Shaping a nanobody against a helix-hairpin-helix protein

The target is a gammaproteobacterial protein containing a class 1 helix-hairpin-helix DNA-binding motif.

Target sequence: MFKHIVMAVALMFAAFTAQAADTIDINQADEQVLASELVGIGPTKAKAIVKHREEHGPFRNADELTEVSGIGEKTVEKIRDKLSFSDESK

Starting nanobody: EVQLQASGGGLVQAGGSLRLSCAASRSLSDFKSMGWYRQAPGKQRELVASIRRDGSTNYPDSVKGRFAISRDNAENTVYLQMNSLKPEDTAVYYCNTITFRGRAFWGQGTQVTVSS

The predicted pose of the binder on its target:
Amino acid sequence: MFKHIVMAVALMFAAFTAQAADTIDINQADEQVLASELVGIGPTKAKAIVKHREEHGPFRNADELTEVSGIGEKTVEKIRDKLSFSDESK
Amino acid sequence: EVQLQASGGGLVQAGGSLRLSCAASRSLSDFKSMGWYRQAPGKQRELVASIRRDGSTNYPDSVKGRFAISRDNAENTVYLQMNSLKPEDTAVYYCNTITFRGRAFWGQGTQVTVSS
Repeated sequence: MFKHIVMAVALMFAAFTAQAADTIDINQADEQVLASELVGIGPTKAKAIVKHREEHGPFRNADELTEVSGIGEKTVEKIRDKLSFSDESK
Repeated sequence: EVQLQASGGGLVQAGGSLRLSCAASRSLSDFKSMGWYRQAPGKQRELVASIRRDGSTNYPDSVKGRFAISRDNAENTVYLQMNSLKPEDTAVYYCNTITFRGRAFWGQGTQVTVSS
């Protein structure tokens, strides 16, 4: 009984946790969306993000944001769960 | 607010086919692109198909020629036709949409299991 209950709960929990939330695509979002939706990202940092992806290609993961001037690990930690990474930067 | 409902997953033998569906709560014309991603346990989520507003598509080499994304604008639904399935295609599959402003909305995952 306990094993069946745990297995059922785990399956339900796994299905629930597999549901994705809304995200901001760091490679597709414009400066206004970046600045308005991402905590710690103002207009200057938003412009720097767009410039970086235009010059170096799309971001592959959240840690690569630290390559943008003014964005450190503390900022990345705050926004990581809000981001997604399409393979195009336009 | 956009809601996406993915369906069509299941258990299938290697070499078989499945068609996944993703119904959107809004017109597909509201989005810049739509896509399918998959994630196996312990692996990163990866793109398997995308379709842009102009109808152009993109696929990674691992599925090219086997998978086909399509859409039905009248039904607000995106499809993924998966053919010649392999055990390595086993994953949870997610659909998404990306707005013109870069916000992405994600459906619930649907499990695809390919047995040898």

The site spans the target's strand from Thr23 to Asp25, helix residues Val33 and Glu37, and loops that include Asp87, Glu88 and Lys90. The nanobody's CDR3 loop lies along the strand, while CDR2 faces the acidic pair. Numbering is sequential along each chain, not by an antibody scheme.

Every structure and outcome here is a computer prediction, with designs ranked by a modelled interface score and nothing measured. Each step mutates the running best. Mutated residues are always the nanobody's, and the partners they touch are the target's.

1. Problem: In CDR3, Arg101 rests on Val33 and Ala104 makes a backbone hydrogen bond with Thr23. What does Arg101Asn/Ala104Ser do? Solution: It ranks lower and is dropped. Both contacts survive, and the serine also leans on Thr23, so the contacts leave the decline unexplained.

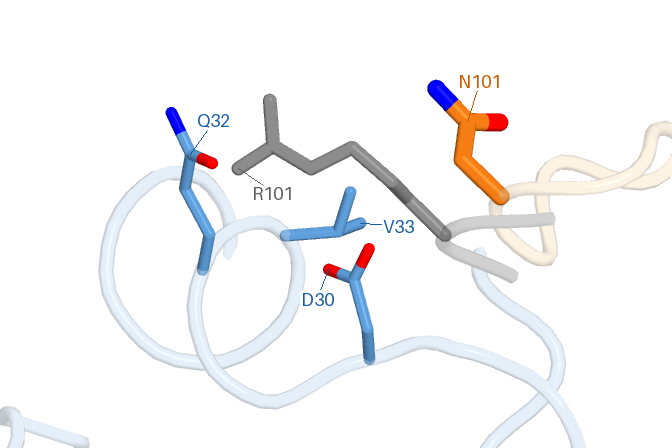
Arg101Asn near Asp30, Gln32 and Val33, with the old side chain gray, the new one orange and target residues blue. These views use one predicted model apiece and draw its polar contacts as dashes; some don't hold up in repeat predictions, and the text doesn't count them.

2. Problem: Arg103 lies against Ile24 and forms a salt bridge with Glu37, while Arg101 covers Val33. How does Arg101Leu/Arg103Val fare? Solution: It is inferior by the score. Both new side chains only graze the target, probably lacking the reach and charge this acidic surface suits.

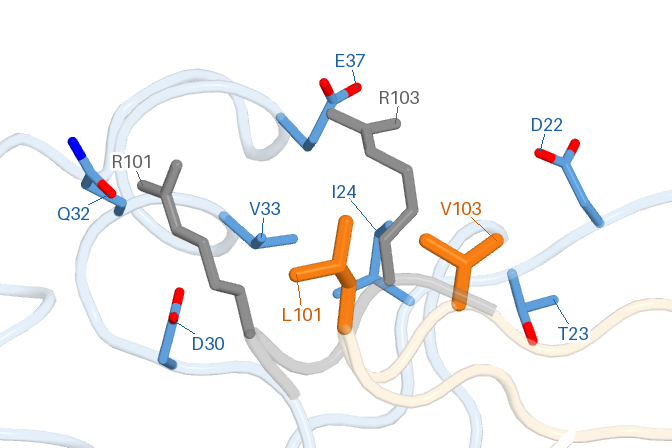
Arg101Leu/Arg103Val near Ile24, Val33 and Glu37.

3. Problem: Arg52 in CDR2 pairs with Glu88, and Arg103 with Glu37. What follows from Arg52Lys/Arg103His? Solution: The design ranks higher and becomes the running best. Lys52 keeps its salt bridge, while His103 hydrogen-bonds to Glu37 and nestles against Ala21, Ile24 and Val33. The ring's broader packing may help, though neither mutation is tested alone.

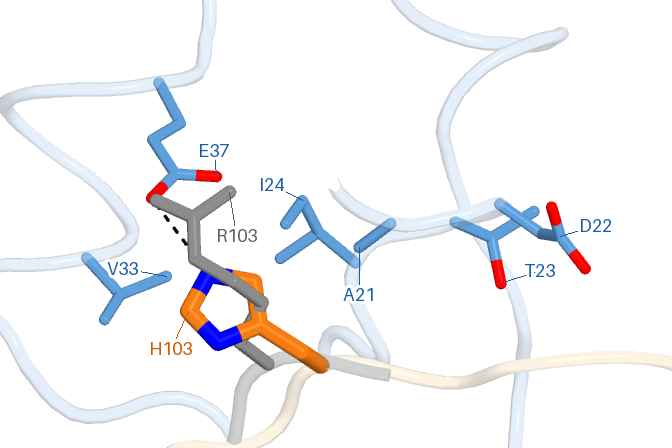
Arg103His among Ala21, Ile24, Val33 and Glu37.

4. Problem: Ser50 in CDR2 brushes Asp87, and Gly102 bonds backbone to backbone with Asp25. Where does Ser50Asp/Gly102Phe land? Solution: Far lower, with no reliable binding pose. Asp50 could repel Asp87, or the ring could crowd the strand.

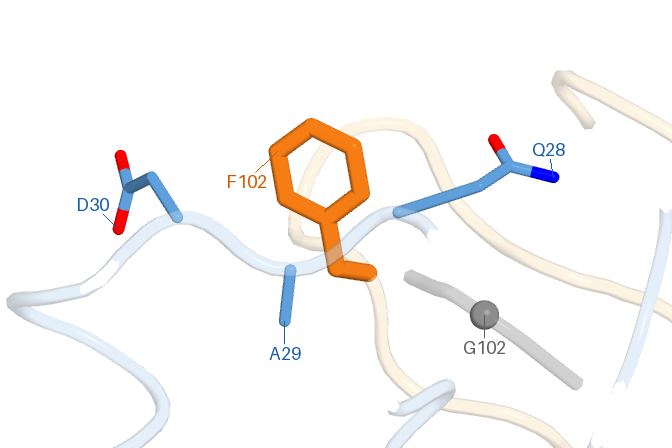
Gly102Phe near Gln28, Ala29 and Asp30.

5. Problem: Lys32 in CDR1 hydrogen-bonds to Gln28, and Phe100 in CDR3 has no lasting partner. What about Lys32Asp/Phe100Arg? Solution: Superior by the score, this pair is carried forward. Asp32 forms a salt bridge with Lys90, and Arg100 adds a backbone hydrogen bond to it. Engaging that lysine plausibly outweighs the loss of His103's packing against Glu37.

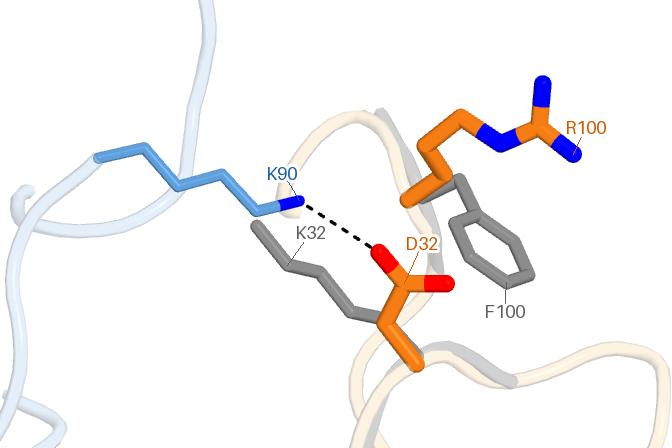
Lys32Asp/Phe100Arg near Lys90, with the old binder laid onto the new pose.

6. Problem: His103 touches Ala21, Ile24 and Val33, and CDR3's Phe105 sits on Ala21. How does His103Lys/Phe105Lys compare? Solution: It ranks lower. The lysines form salt bridges with Glu37 and Asp22 respectively, but position 103 gives up Ala21 and Ile24. That packing may be worth more than the added charge pairs.

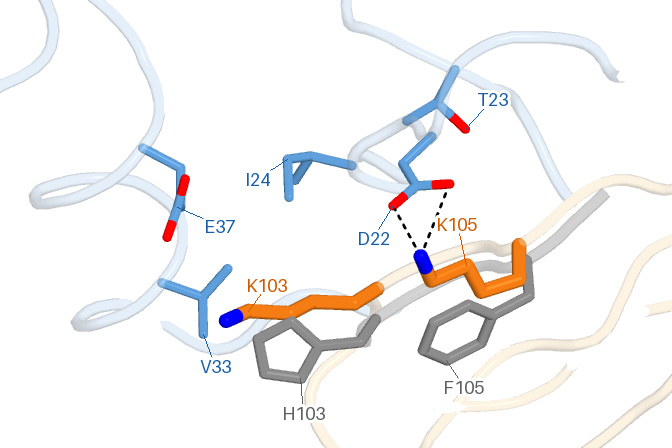
His103Lys/Phe105Lys near Asp22, Ile24, Val33 and Glu37, with the old binder laid onto the new pose.

7. Problem: Ile98 in CDR3 packs against Asp25 and Gln28. Besides covering Val33, Arg101 now pairs with Asp30 and hydrogen-bonds to Gln32. What comes of Ile98Asn/Arg101Asn? Solution: The result is far inferior. Asn98 scarcely reaches Asp25, Asn101 keeps only Val33, and His103 slips off Val33. Losing packing and polar bonds together is the likely cost.

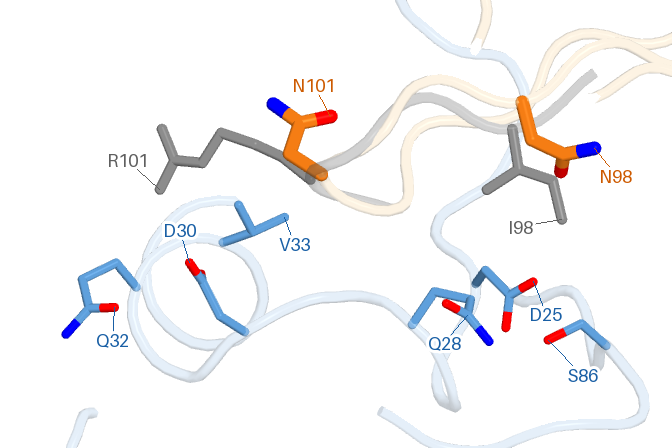
Ile98Asn/Arg101Asn near Asp25, Gln28, Asp30 and Val33.

8. Problem: Ile98 and Gly102 both meet Asp25, by side chain and backbone respectively. What is the effect of Ile98Tyr/Gly102Ser? Solution: The ranking falls steeply, and no convincing pose emerges. Both mutations add bulk where space may be scarce.

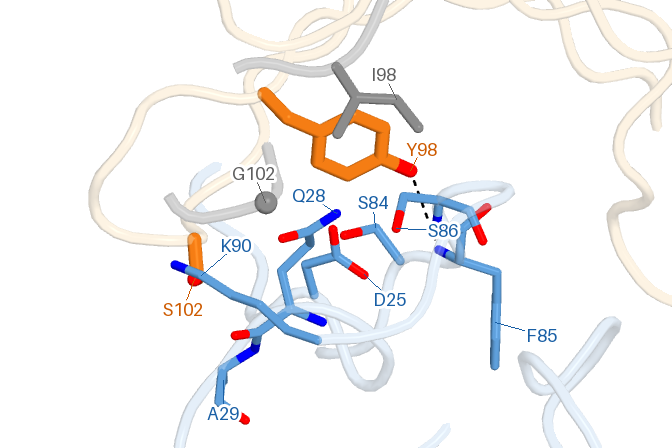
Ile98Tyr/Gly102Ser near Asp25, Gln28 and Ala29.

9. Problem: Ile98 rests on Asp25 and Gln28, and Phe105 on Ala21. How does Ile98Leu/Phe105Leu do? Solution: It ranks far lower. Leu98 keeps both partners, Leu105 moves to Asp22, and the nanobody's framework Trp106 loses touch with the target's Ser84. These modest changes hardly explain so large a drop.

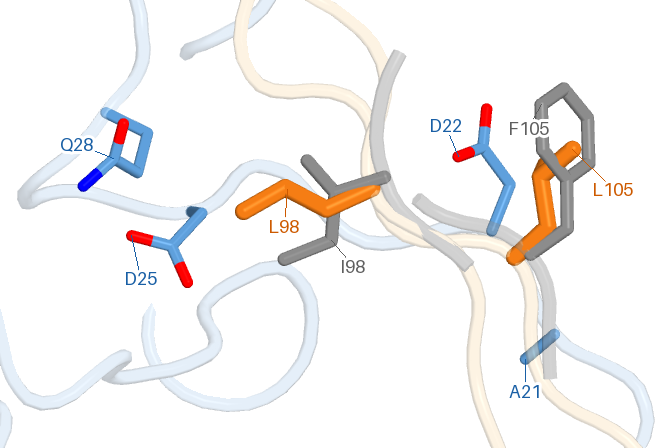
Ile98Leu/Phe105Leu near Ala21, Asp22, Asp25 and Gln28, with the old binder laid onto the new pose.

10. Problem: Ala104 bonds through its backbone to Asp22 and Thr23, while Ile98 lies against Asp25 and Gln28. What happens with Ile98Lys/Ala104Tyr? Solution: By the score it is much inferior, and its placement is uncertain. A buried charge at 98 or a large ring at 104 could disrupt the strand pairing.

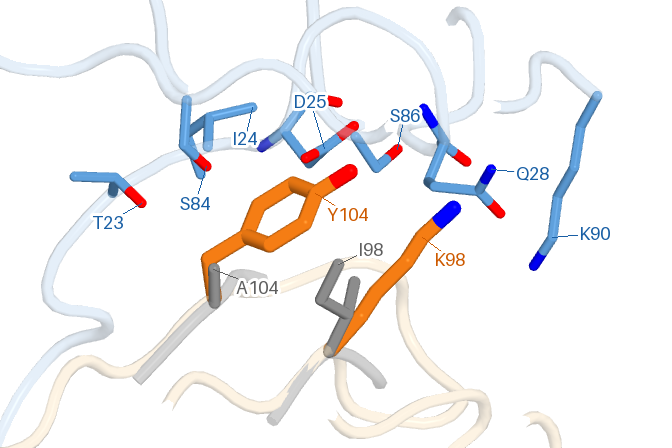
Ile98Lys/Ala104Tyr near Thr23, Asp25 and Gln28, with the variant laid onto the earlier pose.

11. Problem: Lys52 pairs with Glu88, and Ile98 contacts Asp25 and Gln28. What does Lys52Glu/Ile98Pro bring? Solution: A far lower rank and no dependable pose. Glutamate would face a like charge, and proline may distort the base of CDR3.

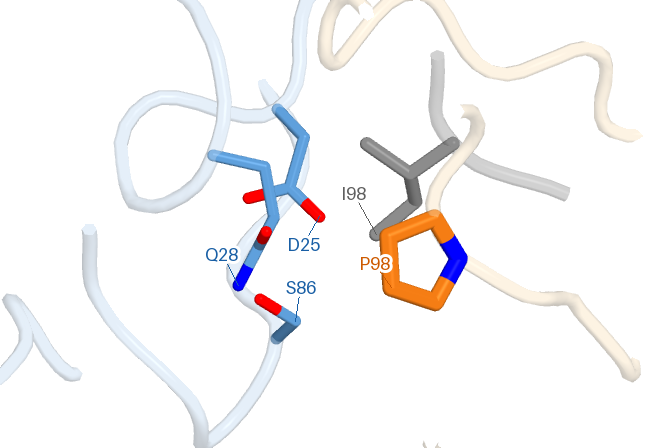
Ile98Pro near Asp25, Gln28 and Ser86.

12. Problem: Gly102 bonds to the backbone of Asp25, and Ala104 to that of Asp22 and Thr23. How does Gly102Tyr/Ala104Arg rank? Solution: Much lower, without a settled pose. Large side chains probably keep the two backbones apart.

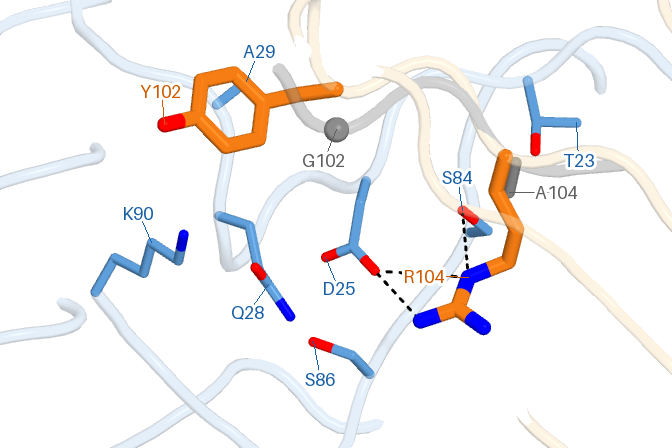
Gly102Tyr/Ala104Arg near Thr23, Asp25 and Ser84.

13. Problem: Asp32 pairs with Lys90, and Gly102 bonds to Asp25. What results from Asp32Leu/Gly102Glu? Solution: The variant is far inferior and cannot be placed with confidence. Leucine cannot make the salt bridge, and glutamate likely brings unwelcome bulk and charge to an acidic strand.

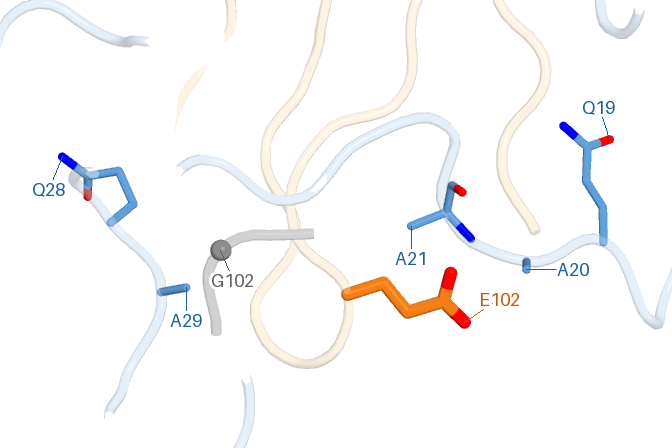
Gly102Glu near Gln28 and Ala29, with the variant laid onto the earlier pose.

14. Problem: In CDR2, Asp54 has no steady partner and Asn58 grazes Asp87. In CDR3, Thr99 skims Lys90 and Phe105 sits on Ala21. What does Asp54Ser/Asn58Tyr/Thr99Asp/Phe105Lys do? Solution: It ranks higher, and all four mutations enter the running best. The pose shifts, with Tyr58 lying on Asp87 and Lys105 pairing with Asp22, while Ser54 and Asp99 touch little. The nanobody's Lys52 moves its salt bridge from Glu88 to Asp87, its Ser50 hydrogen-bonds to Asp87, and its Leu47 reaches the target's Ser86. This cluster may explain the gain, but no one mutation can be credited: Phe105Lys also appears in the lower-ranked step 6.

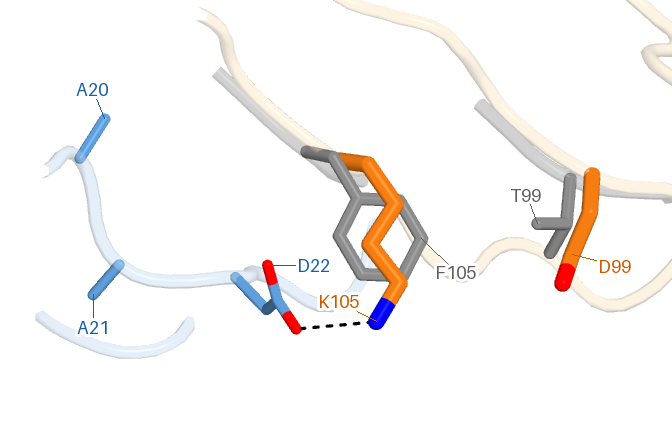
Thr99Asp/Phe105Lys, shown with Ala20, Ala21 and Asp22.

15. Problem: Ser50 bonds to Asp87, Arg100 to Lys90 and Gly102 to Asp25, while His103 touches Ile24, Val33 and Glu37. What about Ser50Ile/Arg100Pro/Gly102Ser/His103Tyr? Solution: It ranks far lower, with no trustworthy pose. Four bonding positions change at once, so the cause cannot be singled out.

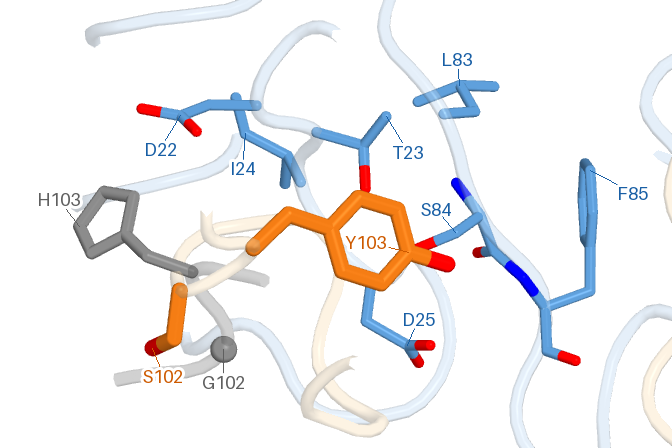
Gly102Ser/His103Tyr near Thr23, Ile24 and Asp25, with the variant laid onto the earlier pose.

16. Problem: Lys52 and Tyr58 hold Asp87, Ala104 bonds to Thr23, and Lys105 pairs with Asp22. How does Lys52Arg/Tyr58Asp/Ala104Ser/Lys105Phe fare? Solution: The score marks it as far inferior. Arg52 turns to Glu88, Asp58 sits near both acids, and the new contacts of the nanobody's Leu47 and Ser50 vanish. Phe105 trades the salt bridge for packing on Ala20 and Ala21. Ser104 gains hydrogen bonds, including one to Ser84, but repulsion and lost contacts seem to dominate.

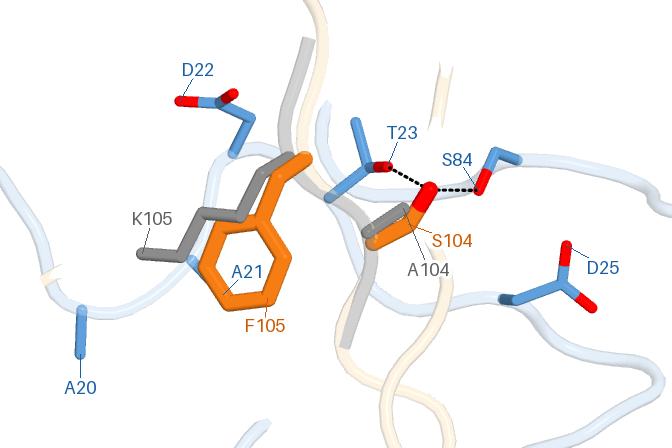
Ala104Ser/Lys105Phe near Ala21, Asp22, Thr23 and Ser84.

17. Problem: Ala104 bonds to the backbone of Thr23, and Lys105 pairs with Asp22. What follows from Ala104Arg/Lys105His? Solution: The design ranks far lower and finds no clear pose. Arginine may crowd the strand, and a mostly neutral histidine is a poorer partner for Asp22.

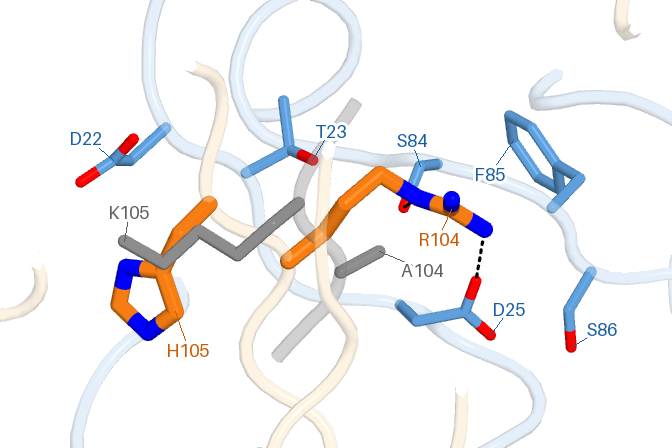
Ala104Arg/Lys105His near Asp22, Thr23 and Ser84.

The overall best is the design from step 14, which also carries the mutations of steps 3 and 5. It ranks far higher than the start, and its interface is predicted with confidence.

Final nanobody: EVQLQASGGGLVQAGGSLRLSCAASRSLSDFDSMGWYRQAPGKQRELVASIKRSGSTYYPDSVKGRFAISRDNAENTVYLQMNSLKPEDTAVYYCNTIDRRGHAKWGQGTQVTVSS

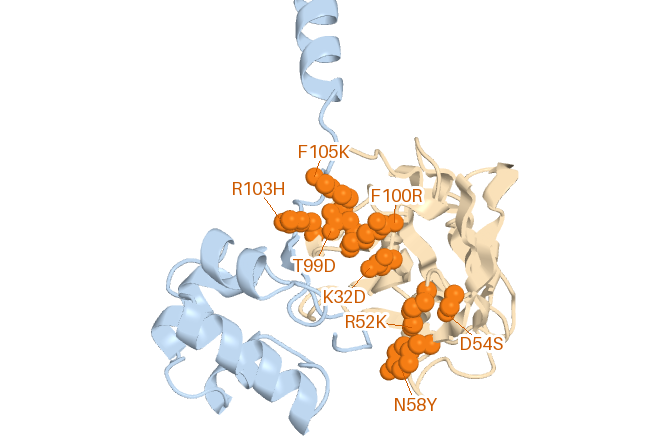
The whole complex, with the target pale blue, the nanobody pale orange and side chains that differ from the start as orange spheres.

The predictions favor a CDR3 that pairs backbone to backbone with the target's Thr23 and Asp25, using small Gly102 and Ala104, with Ile98 packed alongside. Every variant altering these three ranks lower, though always in company with other mutations. Around them, the favored nanobody sets Arg101 against the target's Asp30, His103 against Ile24, Val33 and Glu37, Lys105 against Asp22, and Trp106 against Thr23 and Ser84.

In the target's terminal loop, Asp87 suits a small hydrogen-bond donor, a positive charge and an aromatic ring, supplied by the nanobody's Ser50, Lys52 and Tyr58. The target's Lys90 suits an acid at nanobody position 32, with a backbone bond from Arg100. The predictions argue against acids facing Asp87 and Glu88, bulk at nanobody positions 102 and 104, a short neutral side chain at 101, and replacing Ile98, even with leucine.